User: How does a nanobody grip a surface that mixes exposed hydrocarbon, backbone polar groups and charged side chains? My target is a 2Fe-2S ferredoxin from Alphaproteobacteria.

Target: MLRKIKVTFIINDEEERTVEAPIGLSILEIAHSNDLDLEGACEGSLACATCHVMLEEEFYNKLKKPTEAEEDMLDLAFGLTDTSRLGCQIILTEELDGIKVRLPSATRNIKL

Starting nanobody: EVQLVESGGGLVQAGGSLRLSCVASGITIDDDRMAWYRQPPGNERDWVATIADENLVYADSVKGRFTVSRDNAKNTLYLQMNSLEPEDTATYYCWDLDNDIWGQGTLVTVSS

Predicted starting complex, target first:
């Protein structure tokens, strides 16, 4: 049995979905395995910014700082916030139990 | 035939070191997200470490003692294990997260 933590995805600032997620996997894998609408055009190779997510400050501060490569790729994402990360780079650990992950809304970016 | 083959396990005294290898064939792993897991005797698999691009994340129980690296020329993922403890006794598996392929495992036994 892989040890699991609870991850809550926040969709369109209205819907919350809580799943049990094995530690050692990234947010991108968890979103895809639960059919959540998180794009990952480069399949986690850090060659795109389509897996952009936003976190609460308390969990954002628990993560390792992004690498230079992640920061460079994040600069290409729409709708960046102070807690933006790429989902393929957020590796789940025990201390992230209860993490809330906000998915960006494509309609907010496109319609404006 | 796509496969991952672990090697380098064996019997070592507490405080000793081992380096495990995970050699891939049939695929190239040089930009894949990869992980090490271990299964202690009579227990479930536990996460050890994940590498996503240059982001290296370790379980607390091995942090500071284990190091993941890869050699793209040899299509090989490594796990350097230092300061081994009897609690590190397990079968160690590599996992290619991008291709969802597990190796068959290599047994590490740490005697007191």
């Amino acid at each position: 049995m892989l040890r699991k933590i609870k991850v809550t995805f926040i969709i369109n600032d209205e819907e919350e979905r809580t799943v049990e997620a094995p530690i050692g996997l990234s947010i991108l894998e968890i979103a895809h395995s639960n059919d959540l609408d998180l794009e990952g055009a480069c399949e986690g190779s850090l060659a795109c910014a389509t897996c952009h997510v936003m976190l609460e400050e308390e969990f954002y501060n628990k993560l390792k700082k992004p690498t230079e490569a992640e920061e460079d790729m994040l600069d290409l994402a729409f709708g960046l916030t102070d807690t933006s990360r790429l989902g393929c780079q957020i590796i789940l650990t025990e201390e992230l139990d209860g993490i809330k992950v906000r998915l960006p809304s494509a309609t907010r970016n496109i319609k404006l | 035939e796509v496969q991952l083959v672990e090697s380098g396990g064996g019997l070592v005294q507490a405080g000793g070191s081992l380096r495990l290898s995970c050699v891939a064939s049939g695929i190239t792993i040089d930009d894949d997200r990869m992980a090490w897991y271990r299964q202690p005797p009579g227990n479930e698999r536990d996460w050890v470490a994940t590498i996503a691009d240059e982001n290296l994340v370790y379980a607390d129980s091995v942090k500071g003692r284990f190091t993941v690296s890869r050699d793209n020329a040899k299509n090989t993922l490594y796990l350097q294990m230092n300061s081994l403890e009897p609690e590190d006794t397990a079968t160690y598996y590599c996992w290619d997260l991008d291709n969802d392929i597990w190796g068959q495992g290599t047994l590490v036994t740490v005697s007191s």

Model: It has to cover the greasy patches while supplying partners for the polar groups it buries. Every structure and change in binding here is computed, not measured. Numbering runs sequentially along each chain, without an antibody scheme.

User: Binder Thr50, in CDR2, hydrogen-bonds to the target's Gly24 backbone and touches Ile91. Binder Leu97, in CDR3, rests on target Leu25 and Glu29. Would you expect T50P/L97M to loosen the hold?

Model: Yes, the predicted hold is far weaker, with no reliable pose. Proline cannot donate threonine's hydrogen bond, but either substitution could be responsible.

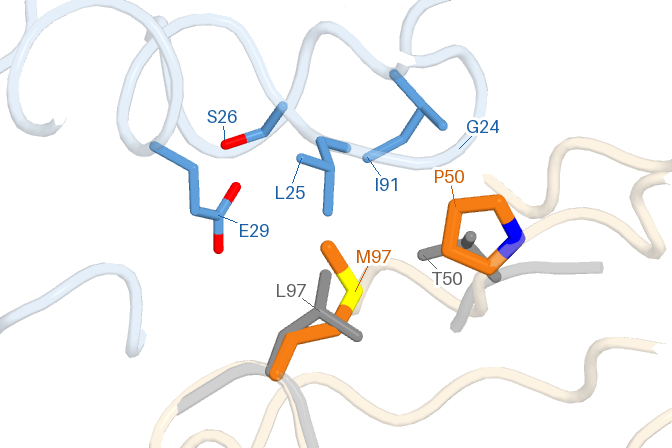
T50P/L97M overlaid on the earlier pose near Gly24, Leu25, Glu29 and Ile91, with old side chains gray, new ones orange and target residues blue. Dashes in these pictures mark polar contacts in a single prediction; the text follows the consensus of the predictions, so the two can differ.

User: Is L97W, at that same Leu25 and Glu29 contact, expected to keep, gain or lose binding?

Model: Likely to lose binding. Its placement is uncertain, but tryptophan may be too bulky for the space leucine fills.

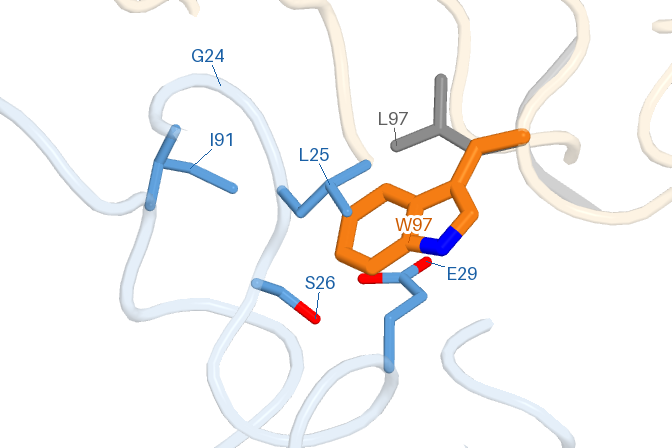
L97W overlaid on the earlier pose near Leu25 and Glu29.

User: Binder Asp53, in CDR2, lies against target Leu46. Is D53H harmful or helpful?

Model: Helpful, by prediction. His53 keeps the Leu46 contact, leans on target Ser45 and hydrogen-bonds to its backbone. A ring probably suits a leucine neighbour better than a carboxylate does. This becomes the working design.

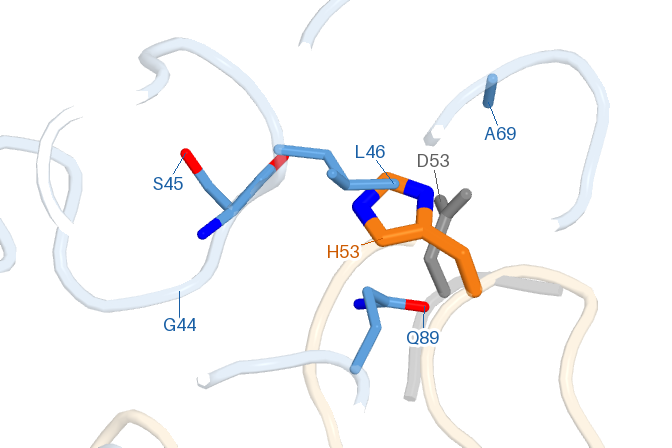
D53H beside Ser45 and Leu46.

User: Would T50H/H53M, replacing the binder's partners for Gly24 and Ile91 and for Ser45 and Leu46, loosen the hold?

Model: Yes, it loosens in the model, and the nanobody sits differently. His50 now hydrogen-bonds to target Asp75 and the Asp72 backbone and touches Leu76, while Met53 finds no lasting partner. The new contacts apparently do not repay those lost.

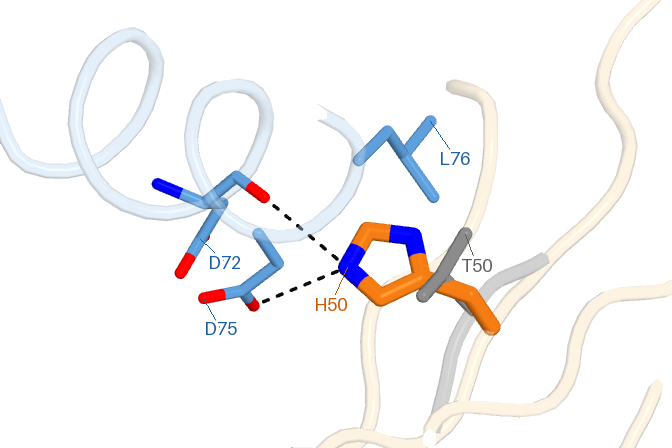
T50H near Asp72, Asp75 and Leu76, with the old binder overlaid on the new pose.

User: Binder Arg33, in CDR1, forms a salt bridge with target Glu29 and a hydrogen bond to Ser26. The backbone of binder Leu56, in CDR2, bonds to target Lys64. Should R33Y/L56Y keep, gain or lose binding?

Model: Likely to lose a great deal, and no dependable pose emerges. The missing salt bridge is a plausible cause, though this pair cannot separate the substitutions.

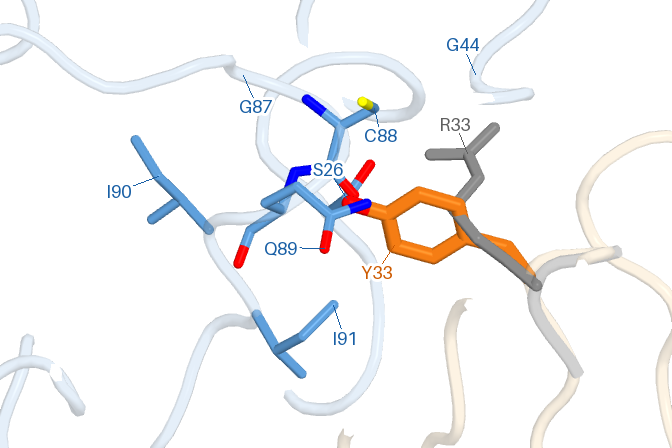
R33Y overlaid on the earlier pose near Ser26, Cys88 and Gln89.

User: Is R33E, at that Glu29 and Ser26 contact, harmful or helpful?

Model: Very harmful, the prediction suggests. The binder has no settled placement; presumably attraction to Glu29 turns into repulsion.

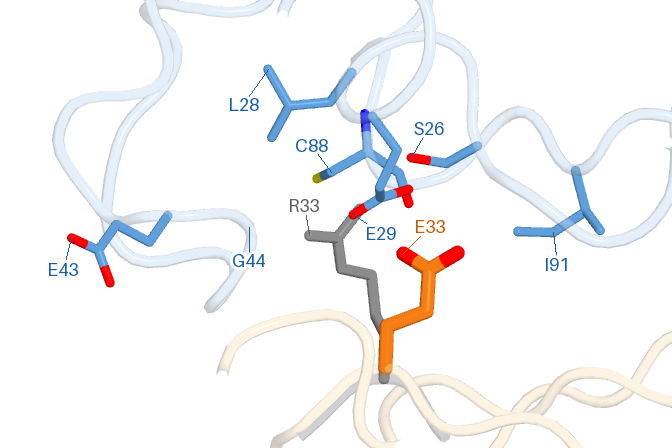
R33E overlaid on the earlier pose near Ser26 and Glu29.

User: Would you expect R33F at the same spot to loosen the hold?

Model: Yes, sharply, and the computed pose is unreliable. Phenylalanine is neutral, so repulsion cannot be the whole story: losing arginine's charge and hydrogen-bond donors may be enough.

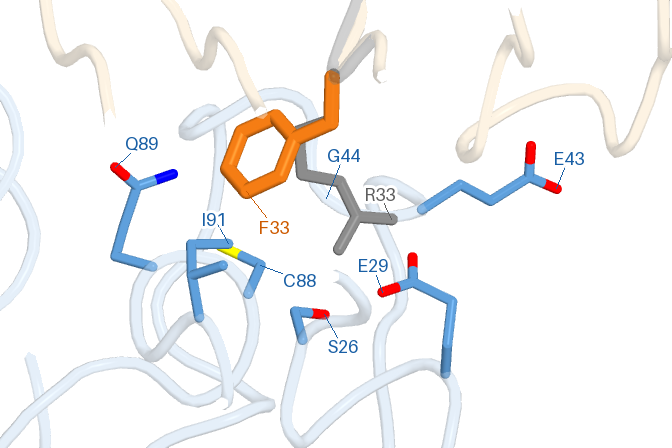
R33F overlaid on the earlier pose near Ser26, Glu29 and Cys88.

User: Binder Asp98, in CDR3, starts out near the like charge of target Glu29, and Thr50 meets Gly24 and Ile91. Does T50I/D98Y keep, gain or lose binding?

Model: A large loss is predicted, with no trustworthy pose. Isoleucine keeps threonine's branching but lacks its hydroxyl, which may matter, although Tyr98 could also contribute.

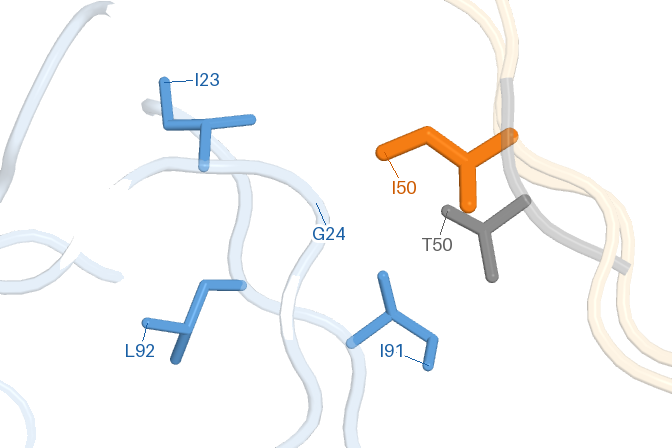
T50I beside Gly24 and Ile91.

User: Is T50L alone, facing Gly24 and Ile91, harmful or helpful?

Model: Apparently very harmful, with the modelled placement in doubt. Leucine offers Ile91 more hydrocarbon but probably leaves the Gly24 backbone without a partner, and may crowd it.

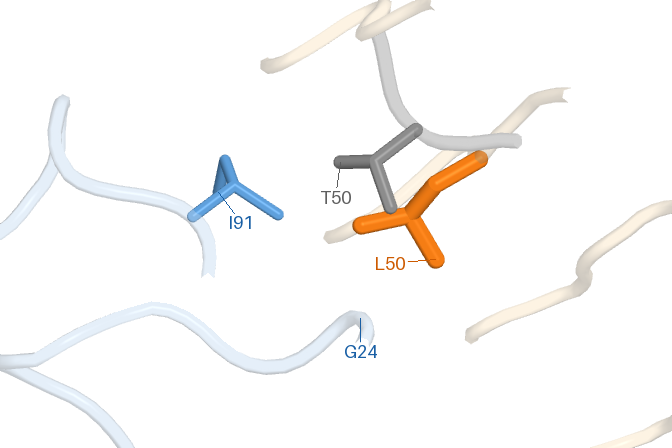
T50L beside Gly24 and Ile91.

User: Would R33M, replacing the partner of Ser26 and Glu29, loosen the hold?

Model: Yes, a much weaker hold is expected, without a convincing pose. Methionine mimics arginine's long, flexible stem, so the charged tip appears to be what counts.

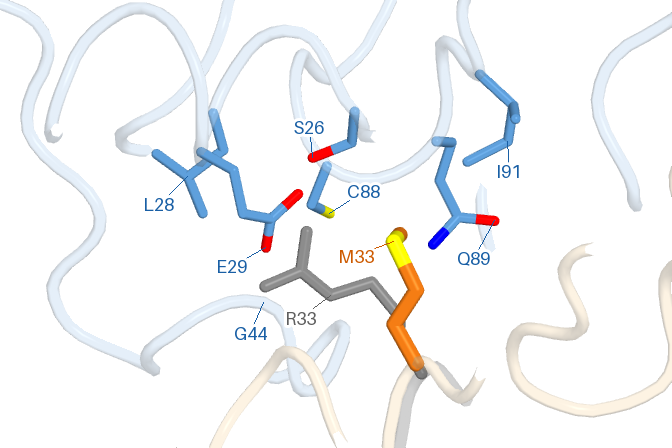
R33M overlaid on the earlier pose near Ser26 and Glu29.

User: Binder Asn55, in CDR2, hydrogen-bonds to the target's Gln89 backbone. Is N55S expected to keep, gain or lose binding?

Model: Likely to lose heavily, and the pose is unresolved. Serine is polar too, but perhaps too short to reach that backbone.

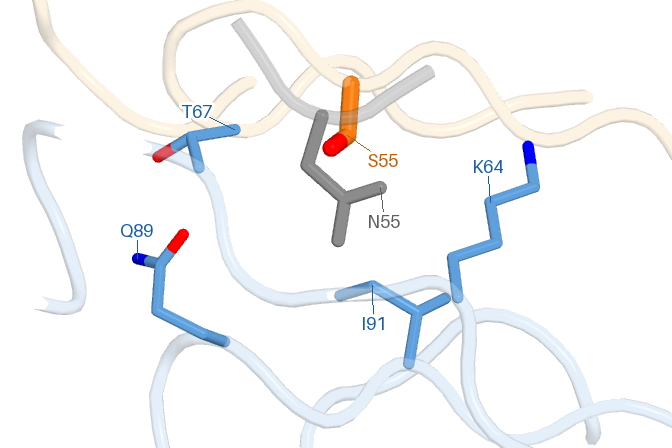
N55S near Lys64 and Gln89.

User: Binder Val57, also in CDR2, sits against target Ile91. Is V57T harmful or helpful?

Model: Harmful, according to the model, which cannot place the binder with assurance. The shapes nearly match, so the likely cost is a hydroxyl where a methyl meets hydrocarbon.

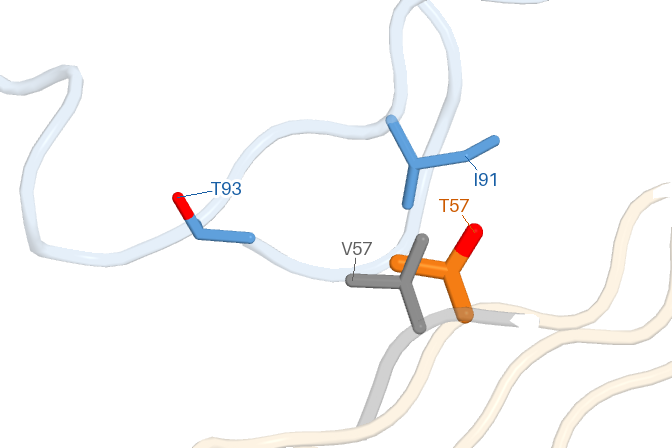
V57T near Ile91 and Thr93.

User: Would you expect T50S, at the Gly24 and Ile91 contact, to loosen the hold?

Model: Yes, greatly, as predicted, and no clear pose remains. Serine retains the hydroxyl, so threonine's methyl seems to matter as well, perhaps by touching Ile91 and orienting the hydrogen bond.

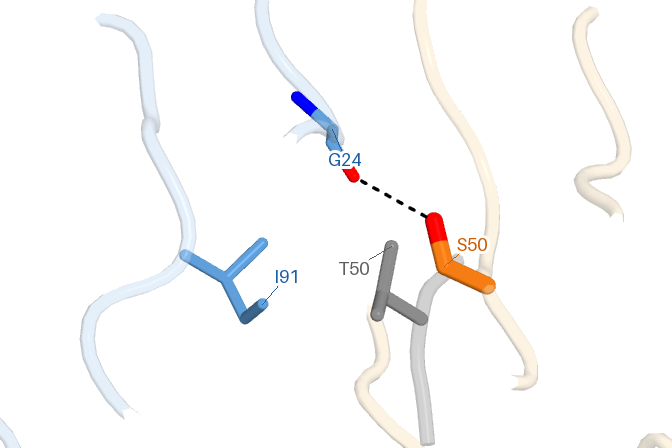
T50S beside Gly24 and Ile91.

User: Does R33Y by itself, opposite Ser26 and Glu29, keep, gain or lose binding?

Model: Likely to lose much of it, again with an uncertain pose. So R33Y needs no help from L56Y to do damage, and a hydroxyl seems no substitute for the positive charge.

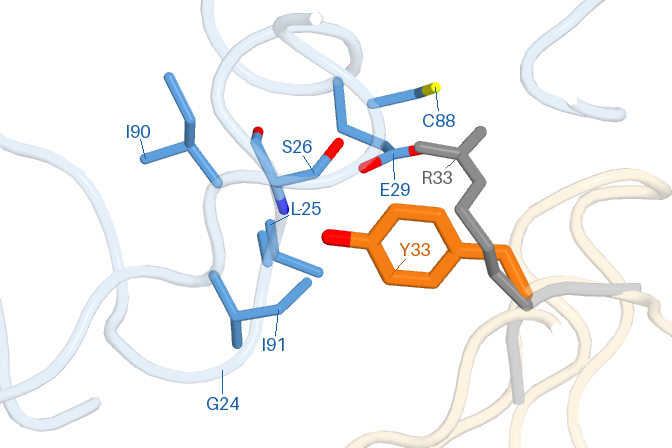
R33Y overlaid on the earlier pose near Ser26 and Glu29.

User: Binder Asp31, in CDR1, has no consistent target contact, and binder Glu54, in CDR2, just grazes target Thr67. Is D31N/E54D harmful or helpful?

Model: Helpful, the computation indicates. Asp54 nestles against Thr67 and hydrogen-bonds to it, while Asn31 still lacks a regular partner. The shorter acid may position its carboxylate better, but removing the charge at 31 could help too. Both join His53 in the working design.

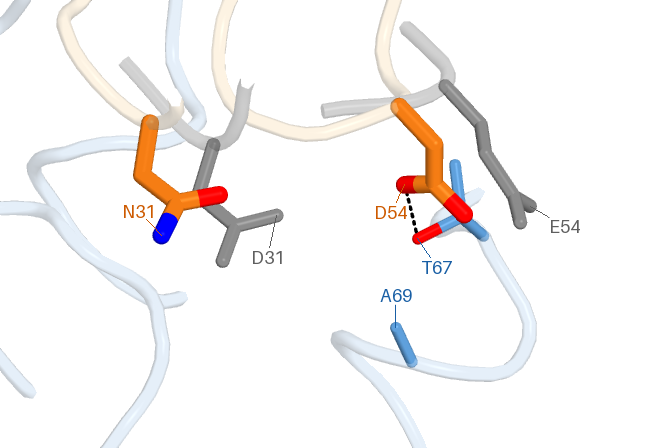
D31N/E54D with Thr67 and Ala69.

User: In that design, binder Asp98 only brushes target Glu43. Would D98G loosen the hold?

Model: No, it is predicted to tighten it. Gly98 scarcely reaches target Glu29, but binder Arg33 gains hydrogen bonds to the backbones of target Glu43 and Gly44. Removing an acid near these glutamates may ease repulsion and free the arginine to settle. The substitution is kept.

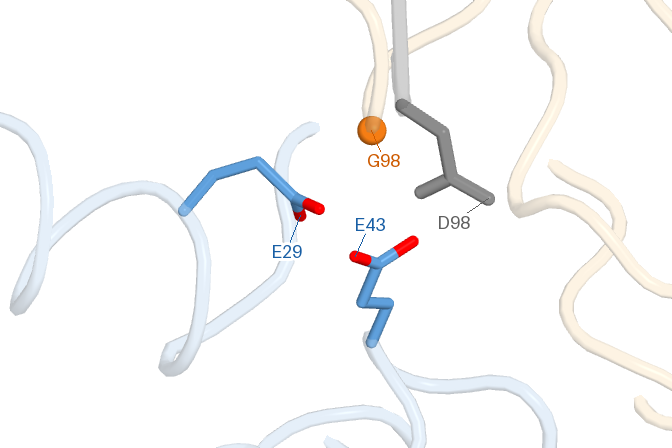
D98G near Glu29 and Glu43.

User: Which design comes out best overall?

Model: The D31N/D53H/E54D/D98G variant, whose predicted binding is far better than the starting nanobody's, with a confidently modelled interface.

Final nanobody: EVQLVESGGGLVQAGGSLRLSCVASGITIDNDRMAWYRQPPGNERDWVATIAHDNLVYADSVKGRFTVSRDNAKNTLYLQMNSLEPEDTATYYCWDLGNDIWGQGTLVTVSS

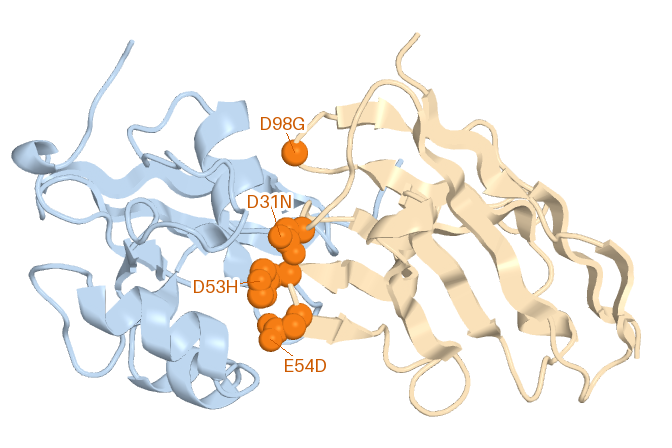
The final complex, with the target pale blue, the binder pale orange and the substituted side chains as orange spheres.

User: What does this target want from a binder?

Model: The predictions favor arginine at binder position 33, pairing with target Glu29 and bonding to Ser26 and the Glu43 and Gly44 backbones. In CDR2 they favor threonine at 50, with both hydroxyl and methyl, for Gly24 and Ile91; asparagine at 55 for the Gln89 backbone and Lys64; and nonpolar valine at 57 for Ile91. Leu97 suits target Leu25 better than a larger ring does. Binder Tyr37, Trp47 and Trp95 cover target Leu2, Ile23, Leu25 and Thr93, though no variant tests them.

Gains come around that core: histidine at 53 against Leu46, glycine at 98, and the pairing of Asp54 at Thr67 with Asn31, which touches Ser45 in the final model. The predictions argue against an acid near the target's glutamates, a neutral residue at 33, and even mild-looking swaps at 50, 55 and 57.